Mutating a minibinder against an AMP-dependent synthetase/ligase domain-containing protein

The target was an AMP-dependent synthetase/ligase domain-containing protein from Percomorphaceae, possibly just one domain of it.

Target sequence: MPARTLQDLVSAAASLHPDRAAVLYDSGSGETPGSLLYREVVQLAEDLSAALLQNCSPRGGAVGLYCSDDLLVPAWILGILQSSAAYVPLDPEAPGLLTARVMSQCGLKYCAVKRDLVQINITFIP

Starting binder sequence: MEIEIDEEGDDEDGPYVLVLRSSKNKGRRYELNLYDISKKEAKEVAERVAKKILGFLYVKVYRKS

Modelled complex:
């Protein structure tokens, strides 16, 4: 029997329980954790996966996610996985030399870059 | 990269929580709820996800209390 992927599980849960909390994000600051519903997670993941498939060839490769810690990160990771790519975290606050080293070591060709709270863009790495 | 599954309880069915956290900043973490899933499948899913995460993040799975 083929095993279900994480994406399959999340999509199935979203179908049955679209308004149930799927993601909790705890910043460690003592603030109330943020949350995303399954329908929100699926929508974000599908949007990123579609953008990756339309703009590059992610399958079998790695895609960096260039953003600070954010409630939306797990949904974007799911979108990267849904495109059949490995996920590589990239920290905007890290020194540029360290970021370049990570990109080189992981063989990154594509990077998803957060532009605002809900928009993410794909940048090719030369 | 670490994978951890809660071994308490005899209940094979969830819900389970997939935990993602930075190995550098352990005060920050993301939790993804997994429903309608057995302990065995939750472990297998976590292992597959961990193989697809590169860099400084790690994955844990435990039963949601």
């Amino acid at each position: 029997m083929p095993a279900r992927t994480l994406q399959d599980l999340v999509s199935a849960a979203a179908s049955l329980h679209p308004d149930r909390a799927a993601v909790l994000y705890d910043s460690g600051s003592g603030e109330t954790p943020g949350s995303l519903l399954y329908r929100e997670v699926v929508q974000l993941a599908e949007d990123l996966s579609a953008a990756l498939l339309q703009n590059c060839s992610p399958r079998g490769g790695a895609v960096g996610l260039y953003c600070s810690d954010d409630l939306l990160v797990p949904a974007w990771i799911l979108g990267i996985l849904q495109s059949s790519a490995a996920y590589v975290p990239l920290d905007p606050e890290a020194p540029g030399l360290l970021t370049a080293r990570v990109m080189s070591q992981c063989g990154l060709k594509y990077c998803a870059v957060k532009r605002d709270l809900v928009q993410i863009n794909i940048t090719f790495i030369p | 990269m670490e994978i951890e599954i809660d071994e308490e309880g005899d209940d094979e069915d969830g819900p389970y929580v997939l935990v993602l956290r930075s190995s550098k900043n352990k005060g920050r973490r993301y939790e993804l709820n997994l429903y309608d899933i057995s302990k065995k499948e939750a472990k297998e899913v976590a292992e597959r996800v961990a193989k697809k995460i590169l860099g400084f993040l790690y994955v844990k799975v435990y039963r949601k209390s």

Every structure and effect described here came from a computational prediction of the complex, and none was measured.

The mutation L18F reduced predicted binding. Leu18, on the binder's second strand, had rested against the target's Leu6, whereas Phe18 found no steady partner. The larger, flat ring may have fitted this spot less well than leucine. New contacts elsewhere did not compensate, and the starting design remained the parent sequence.

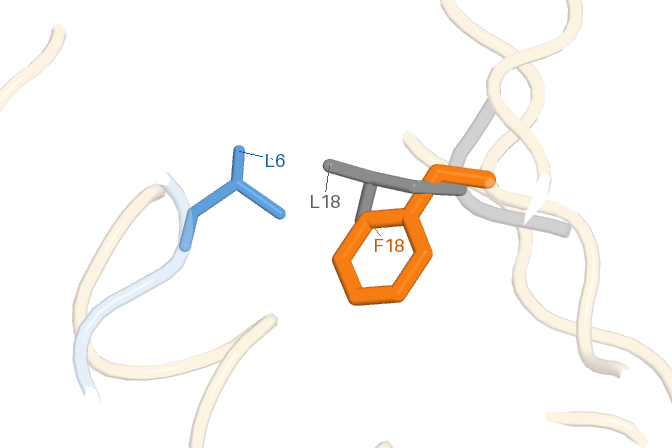
L18F beside the target's Leu6, with the old side chain in gray, the new one in orange and the target in blue. Here and below, any dashes link polar atoms that lie close in one sampled model; some don't hold up in repeat predictions, and the text doesn't count them.

With N33T+K52F, predicted binding improved. On the binder's third strand, Thr33 kept the backbone hydrogen bonds to the target's Ala22 and Tyr38 but lacked the asparagine's bond to Ala21. In the binder's helix, Phe52 lost the lysine's contacts with the target's Leu81 and Tyr87, while the binder's Ile53 picked up Leu81. Threonine's preference for strands may have helped, but neither mutation was tested alone. This mutant became the parent sequence.

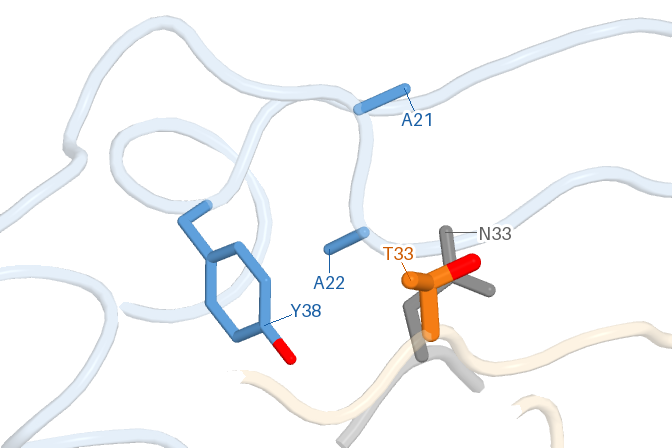
N33T with the target's Ala21, Ala22 and Tyr38.

T33I reduced predicted binding and was dropped. The binder's Ile33 preserved both backbone bonds and added packing against the target's Leu24. Farther away, the binder's Ser22 and Lys24 lost contact with the target's Asp69, and Lys24 lost its hydrogen bond to the backbone of the target's Cys67. The bulkier side chain may have shifted the binder away from that target loop.

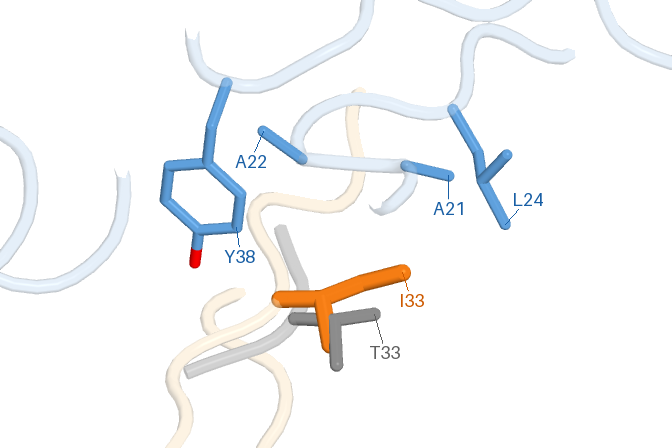
T33I with the target's Ala21, Ala22, Leu24 and Tyr38.

For L32W+R48V, predicted binding was reduced, so the parent sequence stayed. On the third strand, Trp32 still touched the target's Leu6 but exchanged Ala22 for Val23 and Pro74. In the helix, Val48 met the target's Pro2 and gave up the arginine's hydrogen bond to the backbone of Arg4. Either the bulk of tryptophan or the missing bond could have been responsible.

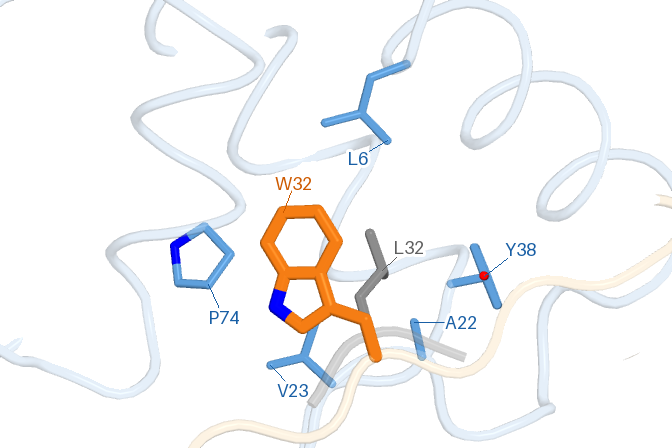
L32W among the target's Leu6, Ala22, Val23, Tyr38 and Pro74.

R29F improved predicted binding. This third-strand position kept its backbone pairing with the target's Asp26, and the new ring also lay against that residue. The binder's neighboring Arg28 regained a salt bridge to the target's Asp69, seen in the starting design. The binder's Arg29 had formed no salt bridge with the target, so its charge was probably dispensable, and a strand-favoring aromatic residue may have steadied the pairing. The mutation was carried forward.

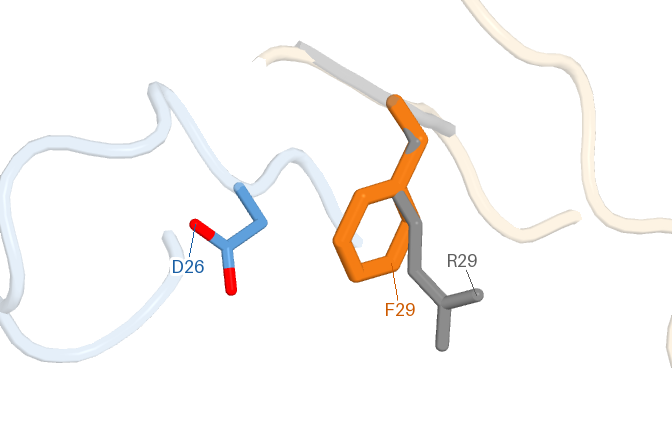
R29F next to the target's Asp26.

The mutant R28K+I53E showed reduced predicted binding and was set aside. The binder's Lys28 still lay against the target's Tyr25, Ser27 and Asp69, but made no salt bridge despite keeping the positive charge. In the loop after the helix, Glu53 lost all of the isoleucine's packing with the target's Ile77, Leu81 and Tyr87. A carboxylate is a poor match for such a hydrophobic patch, although either loss could explain the result.

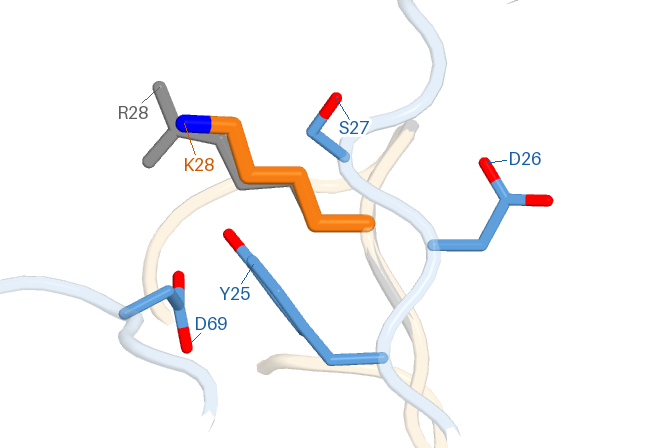
R28K with the target's Tyr25, Asp26, Ser27 and Asp69.

R28Q+Y30P+I37L greatly reduced predicted binding and was discarded. The mutant could not be placed reliably on the target, so only the old contacts offered clues. The binder's Tyr30 had packed against the target's Tyr25, Val73 and Pro74 and hydrogen-bonded to Asp69 and the backbone of Asp70. Its Arg28 had supplied a salt bridge, and its Ile37 had touched the target's Leu9. Proline lacks a backbone NH and disrupts strands, making Y30P a plausible but unproven cause.

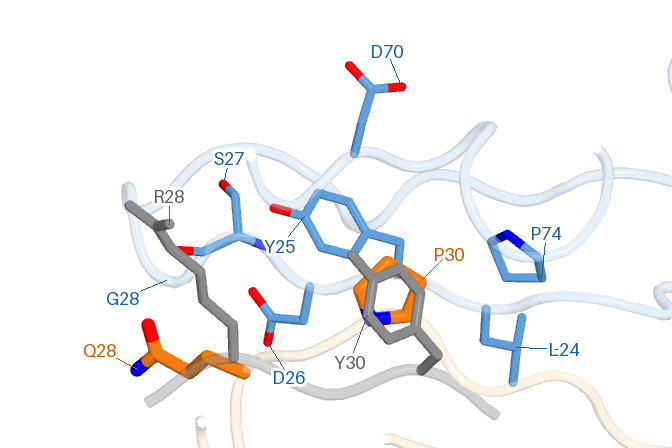
Y30P and R28Q near the target's Tyr25, Ser27, Asp70 and Pro74.

With S22D+F29Y+I53L, predicted binding was sharply reduced, and the parent sequence was retained. Ser22, on the binder's second strand, had hydrogen-bonded to the target's Asp69, and aspartate there brought two negative charges together. The binder's Tyr29 added a hydrogen bond to the target's Asp26 and contact with Leu24, while its Leu53 kept the target's Ile77 but lost Leu81 and Tyr87. Repulsion and poorer hydrophobic packing probably outweighed anything the tyrosine offered.

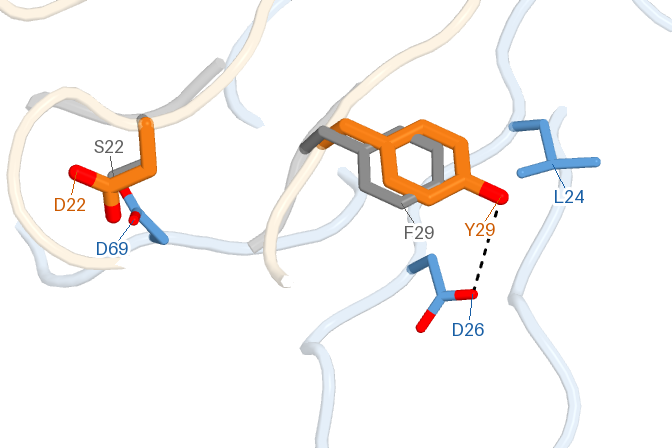
F29Y and S22D with the target's Leu24, Asp26 and Asp69.

T33I+G55K reduced predicted binding by a large margin and was not kept. The binder's Ile33 again reached the target's Leu24. Lys55, replacing a loop glycine that had only grazed the target's Pro89, packed against Pro89 and Cys106 and hydrogen-bonded to Gln105. Meanwhile, the binder's Lys24 lost the target's Cys67, Asp69 and Asp91. Removing a flexible glycine may have reshaped its loop and altered how the binder sat.

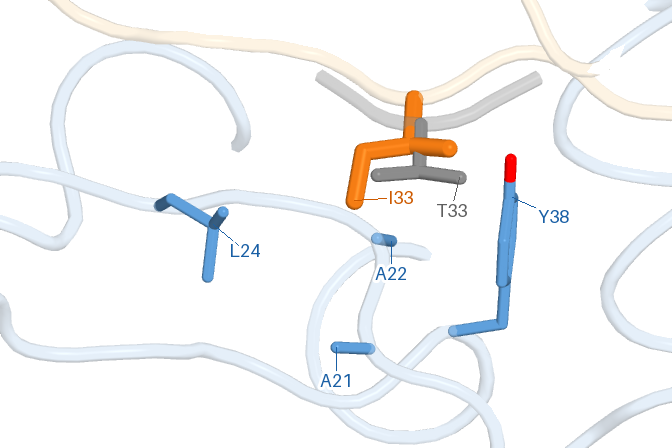
T33I beside the target's Ala21, Ala22, Leu24 and Tyr38.

R28G+E41V gave reduced predicted binding, leaving the parent sequence in place. Both mutations removed salt bridges. The binder's Gly28 had no side chain to reach the target's Asp69, and Val41, in the helix, touched the target's Leu9 where glutamate had paired with Arg4. The added hydrophobic contact apparently could not replace these charge pairs, and glycine may also have loosened the third strand.

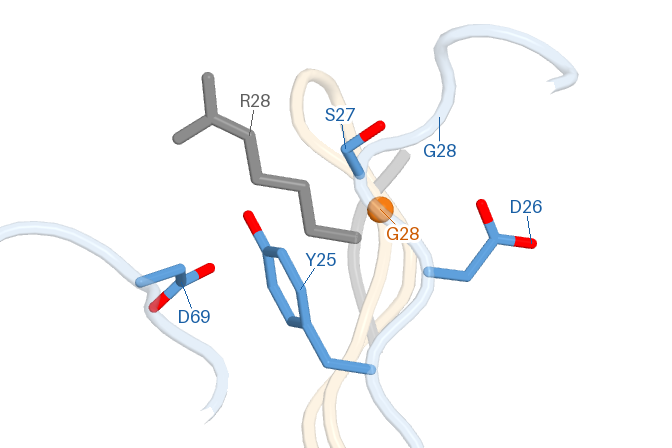
R28G with the target's Tyr25, Asp26, Ser27, Gly28 and Asp69.

In L32I+E41D+L54Y, predicted binding was reduced, and none of the mutations was kept. The binder's Ile32 lost the target's Leu6 and only brushed Ala22. Its Asp41, one carbon shorter than glutamate, no longer paired with the target's Arg4, and its loop residue Tyr54 lost the leucine's packing against the target's Pro89. The first two changes looked conservative, but their lost contacts suggested that branching and reach mattered.

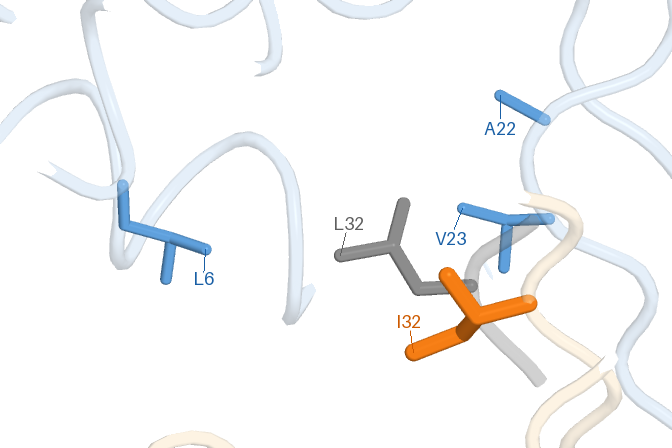
L32I with the target's Leu6, Ala22 and Val23.

D36E+F56L, a pair of loop mutations, reduced predicted binding and was dropped. The binder's Glu36 kept a hydrogen bond to the target's His17 and added contacts with Leu16 and Arg4. Its Leu56, however, lost the phenylalanine's contact with the target's Ile77, perhaps because it was too small to reach. The binder's Lys24 also came away from its target partners, so the cost could not be assigned to one site.

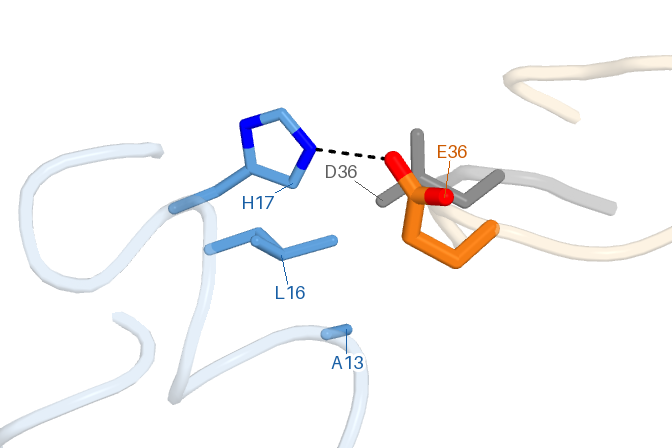
D36E near the target's Ala13, Leu16 and His17.

K24A+E31L+L54V strongly reduced predicted binding and was discarded. No dependable model of the complex emerged. In the parent sequence, the loop residue Lys24 had engaged the target's Cys67, Asp69 and Asp91, the strand residue Glu31 had paired with the target's Leu24, and Leu54 had touched the target's Pro89. Removing a positive charge beside acidic residues was a plausible cause, but the three effects could not be separated.

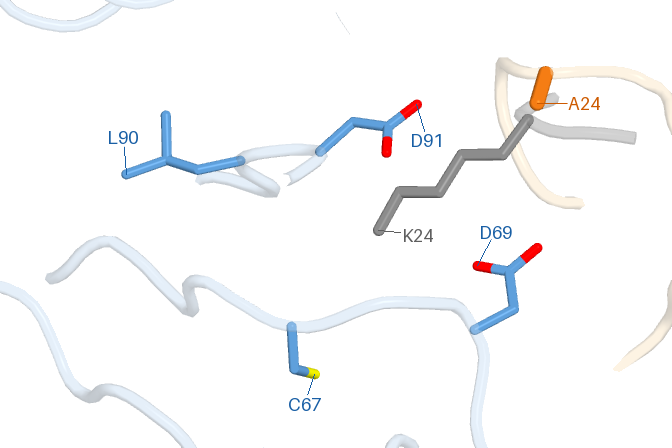
K24A with the target's Cys67, Asp69, Leu90 and Asp91.

T33I, now made alone in the parent sequence carrying Phe29, again reduced predicted binding and was not kept. As before, the binder's Ile33 gained the target's Leu24 while the binder's Lys24 lost its hold around the target's Asp69. The repetition suggested that this local gain came at a distant cost. The reduction was smaller than for T33I+G55K in the same parent sequence, implying that G55K had done additional harm there.

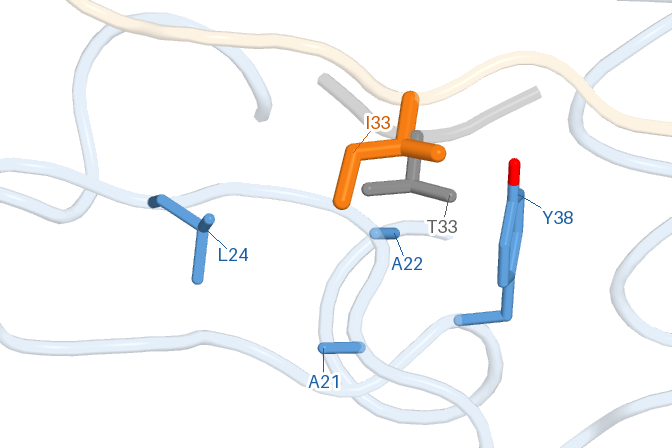
T33I and the target's Ala21, Ala22, Leu24 and Tyr38.

With V19E+G27K+V49T, predicted binding improved, and the mutant became the parent sequence. Binder position 19, on the second strand, had no steady target contact before or after, and loop position 27 still only skimmed the target's Asp26, Ser27 and Gly28. The clearer changes were in the helix. Thr49 packed against the target's Leu6, which valine had hardly reached, and the binder's Val45 joined it. The binder's Phe52 gained contact with the target's Ala86 and a backbone bond to Tyr87. The helix may have seated better, although no single mutation could be credited.

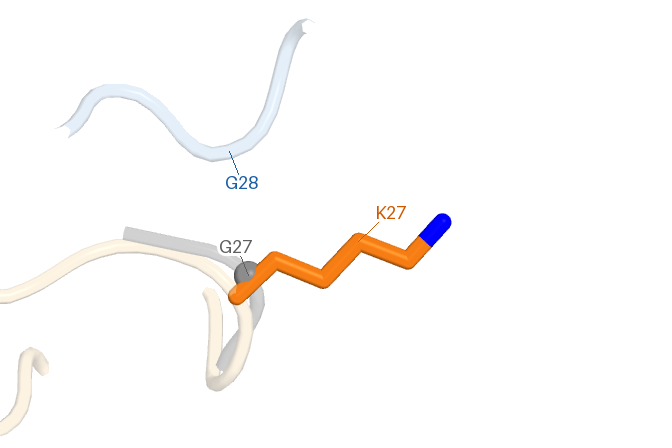
G27K next to the target's Gly28.

E2K+F52L+L54R improved predicted binding and was carried forward. Binder position 2, on the first strand, remained without a steady target contact. The binder's Leu52 packed against the target's Leu81 instead of Ala86, and its Arg54 lost the leucine's contact with the target's Pro89. Both kept their backbone bonds to the target's Tyr87. Leucine at position 52 may have suited the hydrophobic patch, but the contacts did not clearly explain the gain.

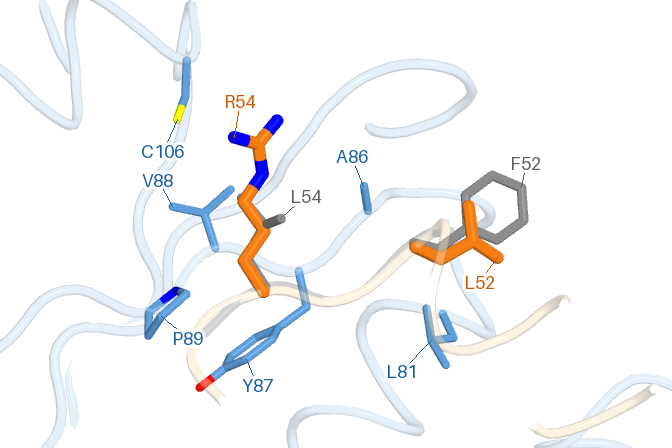
L54R and F52L with the target's Leu81, Ala86, Tyr87 and Pro89.

That mutant was the best design overall, with a confidently modelled interface and greatly improved predicted binding relative to the start. It carried E2K+V19E+G27K+R29F+N33T+V49T+K52L+L54R.

Final binder sequence: MKIEIDEEGDDEDGPYVLELRSSKNKKRFYELTLYDISKKEAKEVAERTAKLIRGFLYVKVYRKS

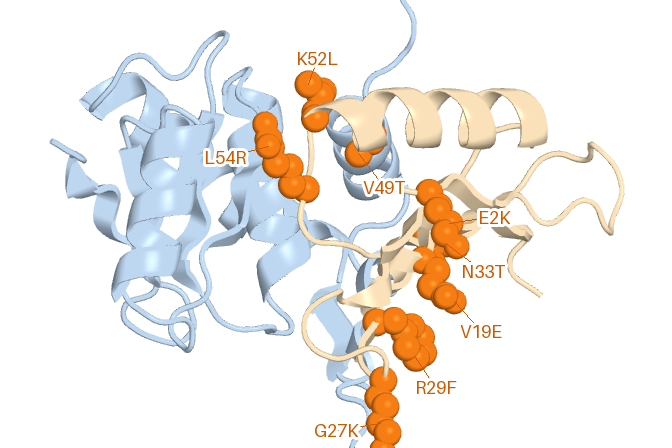
The final complex, with the target in pale blue, the binder in pale orange and side chains that differ from the start as orange spheres.

Taken together, the predictions favored a binder whose third strand paired with the target's Asp26, Leu24 and Ala22 through the backbones of binder positions 29, 31 and 33. Along that strand they favored phenylalanine at 29, the only improvement traced to a single mutation, along with tyrosine at 30 for both packing and hydrogen bonding, and threonine over isoleucine at 33.

Around the strand, they favored complementary polar groups. The target's Asp69 was met by the binder's Ser22, Arg28 and Tyr30, its Asp91 and Glu93 by the binder's Lys24, and its Arg4 by the binder's Glu41 and Arg48. Two hydrophobic patches were also covered. The binder's Leu32, Leu34, Ile37, Val45 and Thr49 gathered around the target's Leu6 and Leu9, while the binder's Leu52, Ile53 and Phe56 covered the target's Ile77, Leu81 and Tyr87, supported by backbone bonds from binder positions 52 and 54.

The predictions disfavored phenylalanine at binder position 18 and isoleucine at 33. Less certainly, because the mutations came in groups, they disfavored acidic residues at 22 or 53, proline at 30, tryptophan or isoleucine at 32, lysine at 55, and the replacement of the binder's Lys24, Arg28, Glu41 or Phe56. New contacts at a mutated site often failed to improve predicted binding when established ones were lost elsewhere.